# Substitutions in a minibinder against an ArsR/SmtB family transcription factor

The target is an ArsR/SmtB family transcription factor from Georgenia faecalis.

Target sequence: MSGERDNSDDDVFKALASGTRRRMLDVIKARPCTTGELCAQFAELDRTTVLQHLRVLERAELVTGRKVGRERHLALAPLPIKRIYDRWLGDYTRAAVGLLADLDSGAR

Starting binder: MSRRERRRRRLLRRLRRAVRRARRNGFSEEAKSEVFDAMLAALGTGLVTPEEVFALMTPDEQVIMLAYAERVFESYSDEYFEREESQ

Modelled complex:
């Protein structure tokens, strides 16, 4: 049994591996929106495609939905991203920001 | 060669191609997005480690893509951005 891998981390990587899904996260972060408003914002895609992307984001727990009346309101849930950041990329990303600051200064 | 190893090789080939395109395009924002997509697709399978992903890049390219990744991750984490607000 190879149970050391965390499947929820795999879901987050998969969810973020699409420019379209990252744009959807940008829209949801910028302002609260409903599922219908999200579909309208991505009119170049059919509704079924937008909903399929949304399900990927929800499976990764990056987006949560709350029913208010007859509408479903979407919100960004950043904790899984922070977990991935902290565990896998945090040290490398922090080091890269420092290196870019050094390169920009011309001190090398 | 196993099914797992074939998938792993395809993921690495996709990433290598994206990096080569980015080199030709001066690592434009669009090219960085394509490299990032390929990086995450590979990492999301569990078949490729972060070290293997970055080994396909020069040190300068690693810095570029790590900075891009931090921008993406920080854009979705209110906690990190709240630190920067002055009170």
């Amino acid at each position: 049994m190879s149970g050391e891998r965390d499947n929820s981390d795999d879901d987050v990587f998969k969810a973020l591996a699409s420019g379209t899904r990252r744009r959807m996260l940008d829209v949801i972060k910028a302002r609260p929106c409903t599922t219908g408003e999200l579909c309208a914002q991505f009119a170049e895609l059919d509704r079924t495609t937008v909903l399929q992307h949304l399900r990927v984001l929800e499976r990764a727990e990056l987006v949560t939905g709350r029913k208010v009346g007859r509408e479903r309101h979407l919100a960004l849930a950043p904790l899984p991203i922070k977990r991935i950041y902290d565990r896998w990329l945090g040290d490398y990303t922090r080091a890269a920001v420092g290196l870019l600051a050094d390169l920009d200064s011309g001190a090398r | 060669m196993s099914r797992r190893e074939r998938r792993r090789r395809r993921l690495l080939r996709r990433l290598r191609r994206a990096v080569r395109r980015a080199r030709r395009n001066g690592f434009s924002e669009e090219a960085k997005s394509e490299v990032f997509d390929a990086m995450l697709a590979a990492l999301g399978t569990g078949l490729v480690t972060p070290e293997e992903v970055f080994a396909l890049m020069t040190p300068d390219e690693q810095v570029i893509m790590l900075a891009y990744a931090e921008r993406v991750f920080e854009s979705y984490s209110d906690e990190y951005f709240e630190r920067e607000e002055s009170q």

All structures and binding outcomes here are computed predictions, and none has been measured.

## Phe54Leu/Ser77Phe

Problem: What does Phe54Leu/Ser77Phe do to the starting design?

Solution: It ranks higher, and both substitutions are kept. The start has no reliable pose, but this variant docks. In binder helix 3, Leu54 rests against target Tyr92 and Ala95, while the loop residue Phe77 covers target Ile81, Lys82 and Tyr85. An aromatic ring can bury much more of that surface than serine, though either substitution could be responsible.

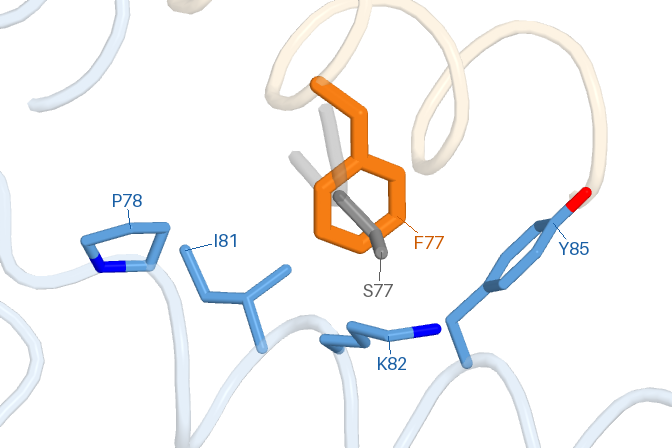
Ser77Phe near target Pro78, Ile81, Lys82 and Tyr85, with the old side chain gray, the new one orange and target residues blue. The close-ups each come from a single predicted structure, whose polar contacts are dashed; the text counts only contacts that most of the models share.

## Met39Trp/Leu54Gly/Ser75Asn/Tyr76Phe

Problem: How does Met39Trp/Leu54Gly/Ser75Asn/Tyr76Phe compare with the best design so far?

Solution: Predicted binding is worse, and the pose becomes uncertain. Binder Met39 lay against target Trp88 and Tyr92, where rigid tryptophan may not fit, and glycine removes the side chain that reached Tyr92 from position 54. Binder Ser75 made a backbone hydrogen bond to target Lys29, while binder Tyr76 touched target Leu25 and Ile81. The effects cannot be separated.

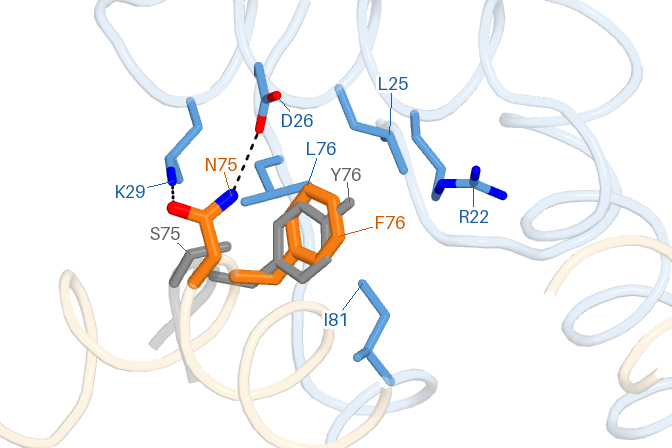
Tyr76Phe and Ser75Asn near target Arg22, Leu25, Lys29 and Ile81.

## Leu40Phe/Tyr80Val

Problem: What follows from Leu40Phe/Tyr80Val, in binder helices 2 and 5?

Solution: The variant is predicted to bind more tightly and becomes the best design so far. Phe40 meets the same target residues as leucine, Phe13, Leu16 and Ala17, and may fill this hydrophobic patch more fully. Val80 keeps target Pro78 but gives up Leu76. Elsewhere, binder Phe36 gains target Leu16, and binder Leu66 gains target Thr93.

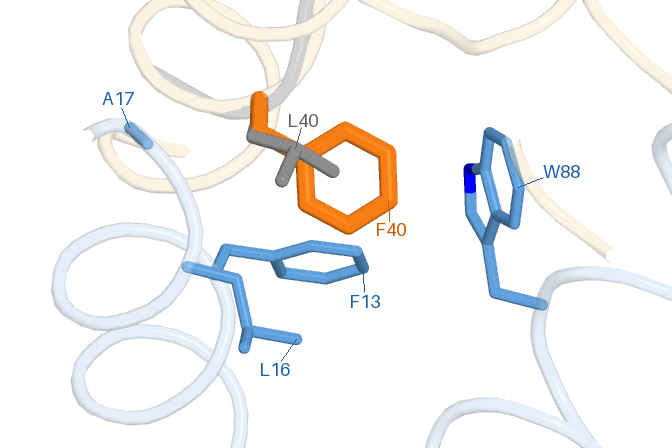
Leu40Phe beside target Phe13, Leu16, Ala17 and Trp88.

## Ser33Glu/Leu54Met/Pro59Trp/Phe73Tyr

Problem: How does the binder respond to Ser33Glu/Leu54Met/Pro59Trp/Phe73Tyr?

Solution: It ranks far lower, with no dependable pose. Binder Phe73, in helix 4, sat among target Leu16, Ile81, Ile84 and Tyr85, where burying tyrosine's hydroxyl could be costly. The other substitutions alter binder Ser33's hydrogen bond to target Arg22, Leu54's contact with target Tyr92 and Pro59's with target Leu103.

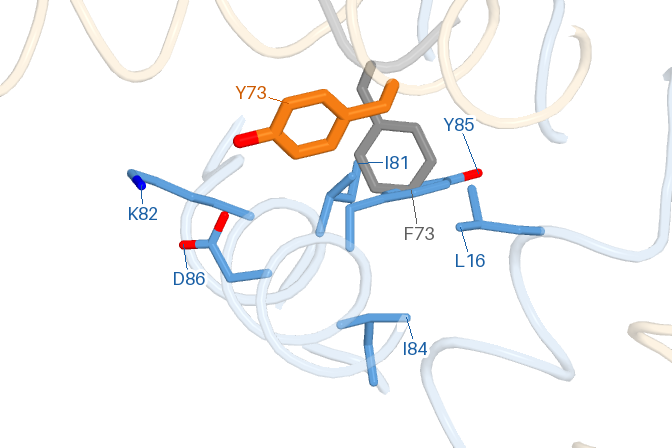
Phe73Tyr among target Leu16, Ile81, Ile84 and Tyr85.

## Ser33Glu/Phe36Asp/Ala41Val/Ser75Glu

Problem: What is the effect of Ser33Glu/Phe36Asp/Ala41Val/Ser75Glu?

Solution: Binding is predicted to be much weaker, and no clear pose emerges. Binder Ser33 and Ser75 hydrogen-bonded to target Arg22 and Lys29, so acidic replacements might seem complementary. However, Asp36 puts a charge where a ring covered target Leu16 and Arg22, a plausible cost. Val41 also adds bulk where alanine grazed target Ala17.

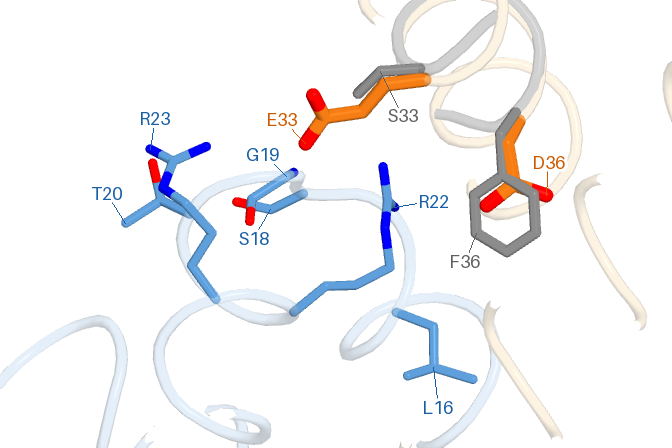
Phe36Asp and Ser33Glu, laid onto the earlier design's pose, near target Leu16, Ser18 and Arg22.

## Asp37Val/Leu54Pro/Gln62Phe/Leu66Phe

Problem: Where does Asp37Val/Leu54Pro/Gln62Phe/Leu66Phe rank?

Solution: It falls far below the best design so far and cannot be placed with confidence. Valine cannot form binder Asp37's salt bridge to target Arg22, and proline may distort helix 3 beside target Tyr92. The new rings could also crowd the interface: binder Leu66 touched target Leu89, Tyr92 and Thr93, and Gln62 brushed target Leu99.

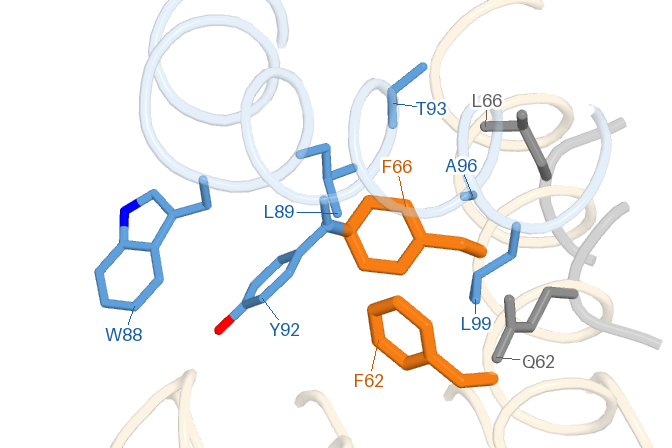
Leu66Phe and Gln62Phe near target Leu89, Tyr92, Thr93 and Leu99.

## Phe36Tyr/Glu70Tyr

Problem: What happens with the tyrosines of Phe36Tyr/Glu70Tyr?

Solution: Predicted binding is far worse, and the binder has no settled pose. Position 36 gains a hydroxyl where phenylalanine met target Leu16 and Arg22. Position 70 gains a large ring where glutamate only skimmed target Tyr85. Either might fit poorly, but these contacts do not explain so large a drop.

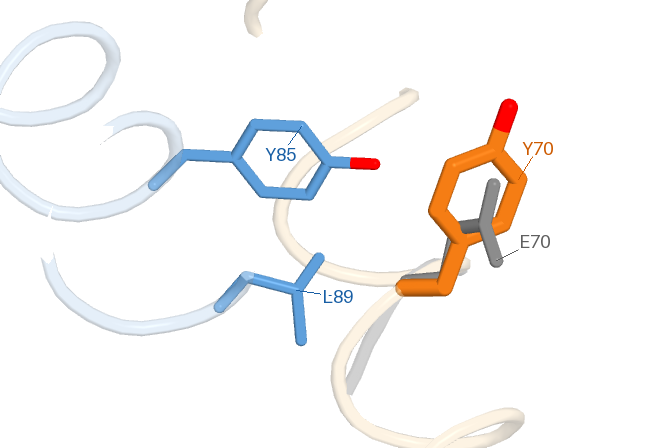
Glu70Tyr, laid onto the earlier design's pose, beside target Tyr85 and Leu89.

## Asp37Asn/Val63Ala/Phe73Leu/Asp78Pro

Problem: How does Asp37Asn/Val63Ala/Phe73Leu/Asp78Pro fare?

Solution: It ranks far higher, and all the substitutions carry forward. Binder Asn37 replaces the salt bridge to target Arg22 with a hydrogen bond, keeping target Ala17 but not Ser18. Leu73 retains target Ile81 and Tyr85 while releasing Leu16 and Ile84. Ala63 loses target Leu100, Pro78 gives up a salt bridge to target Lys29, and binder Leu66 leaves target Thr93.

These mostly lost contacts do not explain the gain. Smaller side chains may let the helices settle better, or proline may stiffen the start of helix 5.

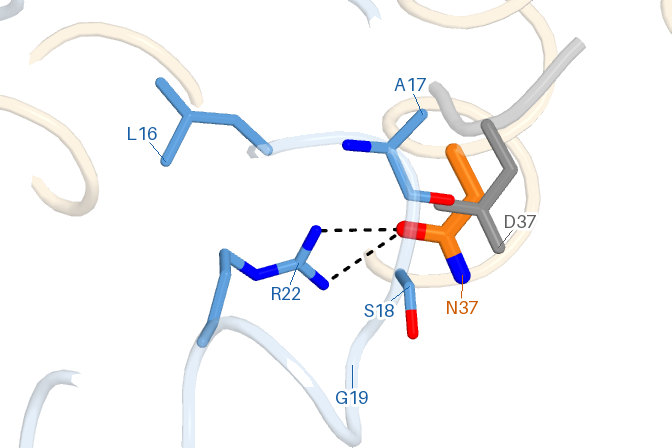
Asp37Asn near target Ala17, Ser18 and Arg22.

## Asn37Val/Gly44Tyr/Leu54Met/Phe77Asp

Problem: What does Asn37Val/Gly44Tyr/Leu54Met/Phe77Asp do to predicted binding?

Solution: It weakens greatly, leaving no convincing pose. Binder Gly44 lay close to target Asp10, Phe13 and Lys14, perhaps with no room for tyrosine. Val37 cannot hydrogen-bond to target Arg22, and Asp77 replaces the ring covering target Pro78, Ile81 and Lys82 with a charge. Met54 also changes the side chain facing target Tyr92 and Ala95.

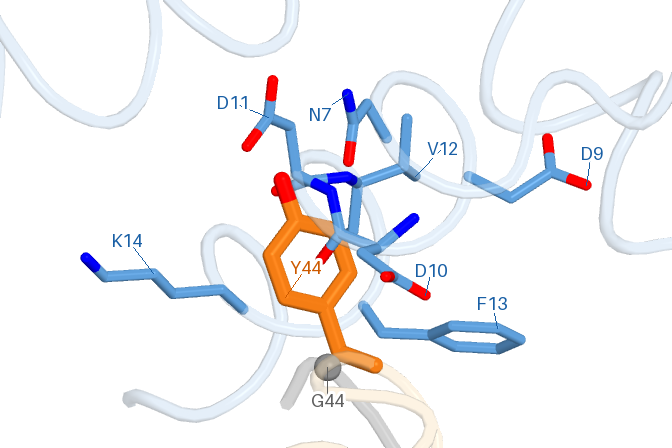
Gly44Tyr, laid onto the earlier design's pose, near target Asp10, Phe13 and Lys14.

## Ser33Glu/Phe40Leu/Leu54Phe/Phe77Val

Problem: How does Ser33Glu/Phe40Leu/Leu54Phe/Phe77Val compare?

Solution: The variant ranks lower. Binder Glu33 forms a salt bridge with target Arg22, so glutamate here is compatible with docking. Meanwhile, Leu40 loses target Trp88, which Phe40 reaches in the best design so far. Phe54 loses target Ala95, and Val77 loses target Lys82. The reduced packing probably outweighs any benefit from the charge pair.

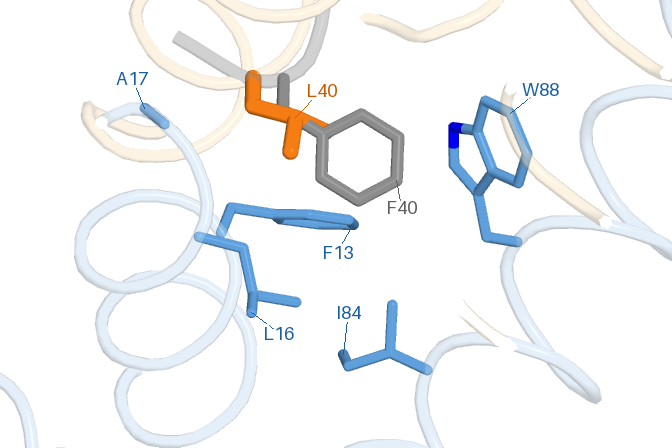
Phe40Leu beside target Phe13, Leu16, Ala17 and Trp88.

## Val53Ala/Leu66Val/Val72Ala/Leu73Tyr

Problem: What comes of Val53Ala/Leu66Val/Val72Ala/Leu73Tyr?

Solution: The binder is predicted to bind much more weakly, and its placement is unresolved. Side chains shrink at binder positions 53 and 66, which met target Tyr92, and at 72, which brushed target Arg22. Tyrosine at 73, facing target Ile81 and Tyr85, again accompanies a lost pose. That suggests a poor fit, although it is never tested alone.

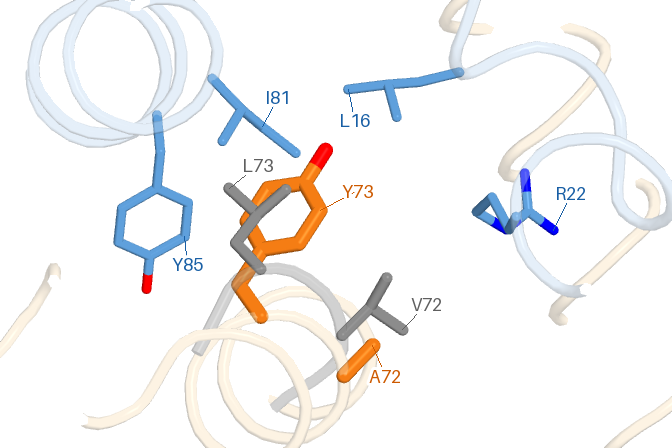
Leu73Tyr and Val72Ala near target Leu16, Arg22, Ile81 and Tyr85.

## Arg3Pro/Tyr76Ile

Problem: What does Arg3Pro/Tyr76Ile change?

Solution: The design ranks lower. Binder position 3 has no lasting target contact either way, so position 76 is the likelier cause. Isoleucine touches target Arg22 and Leu25 but loses tyrosine's hydrogen bond to the Arg22 backbone and its reach to target Ile81. Binder Pro50 picks up target Trp88, while binder Met39, Phe40 and Leu54 lose target Tyr92, Trp88 and Ala95, respectively.

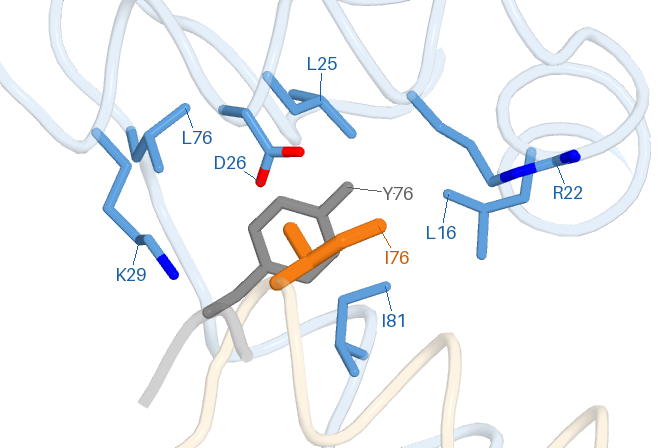
Tyr76Ile near target Arg22, Leu25 and Ile81.

## Asn37Phe/Leu54Met

Problem: What is the result of Asn37Phe/Leu54Met?

Solution: It is predicted to bind far worse. Binder Phe37 spreads over target Ala17, Ser18, Gly19 and Arg22, but the hydrogen bonds to Arg22 from binder positions 37 and 33 both vanish. Met54 loses target Ala95, binder Met39 loses target Tyr92, and binder Leu73 loses target Tyr85. Despite new contacts from binder Pro50 and Val80, the ring seems a poor trade for polar bonding.

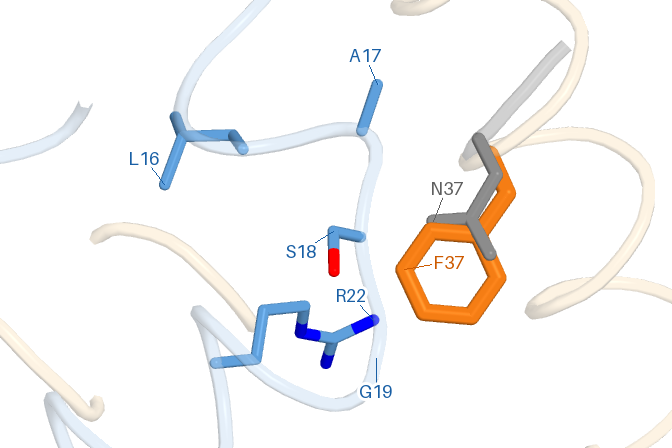
Asn37Phe beside target Ala17, Ser18, Gly19 and Arg22.

## Asn37Trp/Phe40Met/Leu73Arg/Phe81Leu

Problem: How does the design take Asn37Trp/Phe40Met/Leu73Arg/Phe81Leu?

Solution: It ranks much lower and has no trustworthy pose. Trp37 puts a bulky ring where asparagine bonded to target Arg22, and Arg73 brings charge to target Ile81 and Tyr85. The binder also loses the ring at 40, which covered target Phe13, Leu16, Ala17 and Trp88, and the ring at 81, which met target Lys82 and Tyr85. Any of these could contribute.

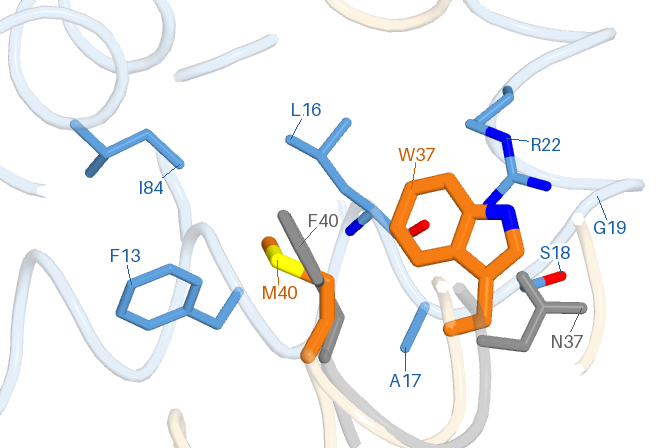
Phe40Met and Asn37Trp, laid onto the earlier design's pose, near target Phe13, Leu16, Ala17 and Arg22.

## Leu54Met/Gln62Ser

Problem: Where does Leu54Met/Gln62Ser leave the binder?

Solution: Predicted binding is about the same, and the variant is not adopted. Met54 no longer holds target Tyr92 and Ala95, and Ser62 drops glutamine's light contact with target Ala96 and Leu99. Binder Met39 and Pro59 lose contacts too, but binder Pro50 gains target Trp88, and Ala69 and Leu73 gain target Leu89, perhaps compensating. Met54 is therefore unlikely to explain the earlier large drops by itself.

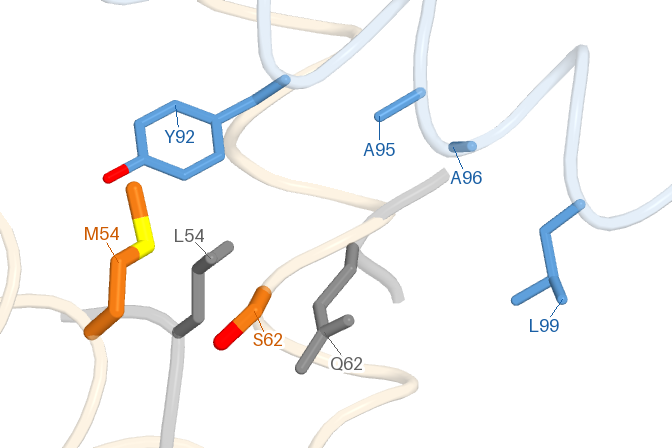
Leu54Met and Gln62Ser near target Tyr92, Ala95, Ala96 and Leu99.

## Phe36Leu/Asn37Asp/Thr45Ser/Arg71Ser

Problem: What does Phe36Leu/Asn37Asp/Thr45Ser/Arg71Ser bring?

Solution: The prediction is for weaker binding. Binder Asp37 restores the salt bridge to target Arg22, but Leu36 loses target Leu16 and only grazes Arg22. Ser45 drops a faint contact with target Asp10, and position 71 has no persistent contact either way. Binder Phe40 also loses target Trp88, and Pro59 loses target Leu100. Again, lost packing may outweigh a charge pair.

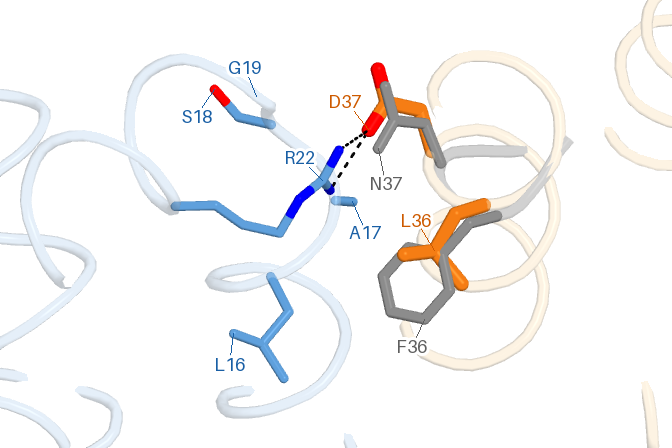
Asn37Asp and Phe36Leu near target Leu16, Ala17 and Arg22.

## The best design and what the target wants

The best design overall carries Asp37Asn/Leu40Phe/Phe54Leu/Val63Ala/Phe73Leu/Ser77Phe/Asp78Pro/Tyr80Val. It ranks far higher than the start, and its interface is predicted with confidence.

Final binder: MSRRERRRRRLLRRLRRAVRRARRNGFSEEAKSEVFNAMFAALGTGLVTPEEVLALMTPDEQAIMLAYAERVLESYFPEVFEREESQ

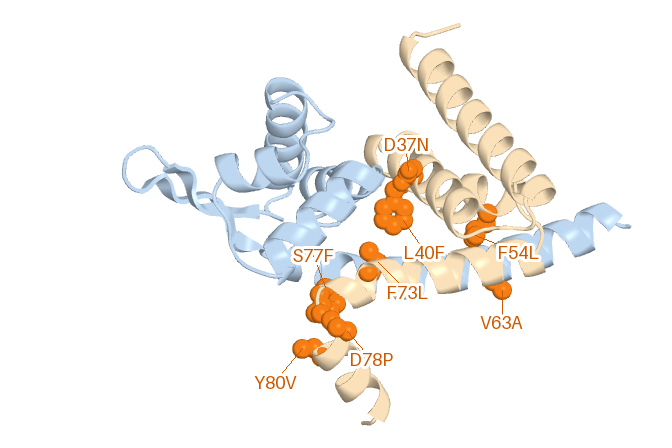
The whole final complex, with the target pale blue, the binder pale orange and side chains that differ from the start as orange spheres.

Since substitutions come in groups, preferences at single positions are inferences. On binder helix 2, the predictions favor phenylalanines at 36 and 40, which together with Leu43 cover the target's Phe13, Leu16, Ala17 and Trp88. Beside them, the small polar Ser33 and Asn37 hydrogen-bond to target Arg22. Binder Met39, Leu54 and Leu66 supply aliphatic packing around target Tyr92, with some tolerance at 54.

Along the target helix bearing Ile81, Lys82 and Tyr85, the predictions favor binder Leu73 and the aromatic Tyr76, Phe77 and Phe81. Tyr76 also bonds to the backbone of target Arg22. Binder Glu70 and Glu74 hydrogen-bond to target Tyr85, and binder Glu84 pairs with target Lys82, though it lies near the like-charged Asp86.

The predictions disfavor variants with valine or large rings at binder position 37, tyrosine or arginine at 73, bulk at 44, or smaller or charged replacements for the interface rings. They also argue against giving up hydrophobic packing to gain a salt bridge to target Arg22.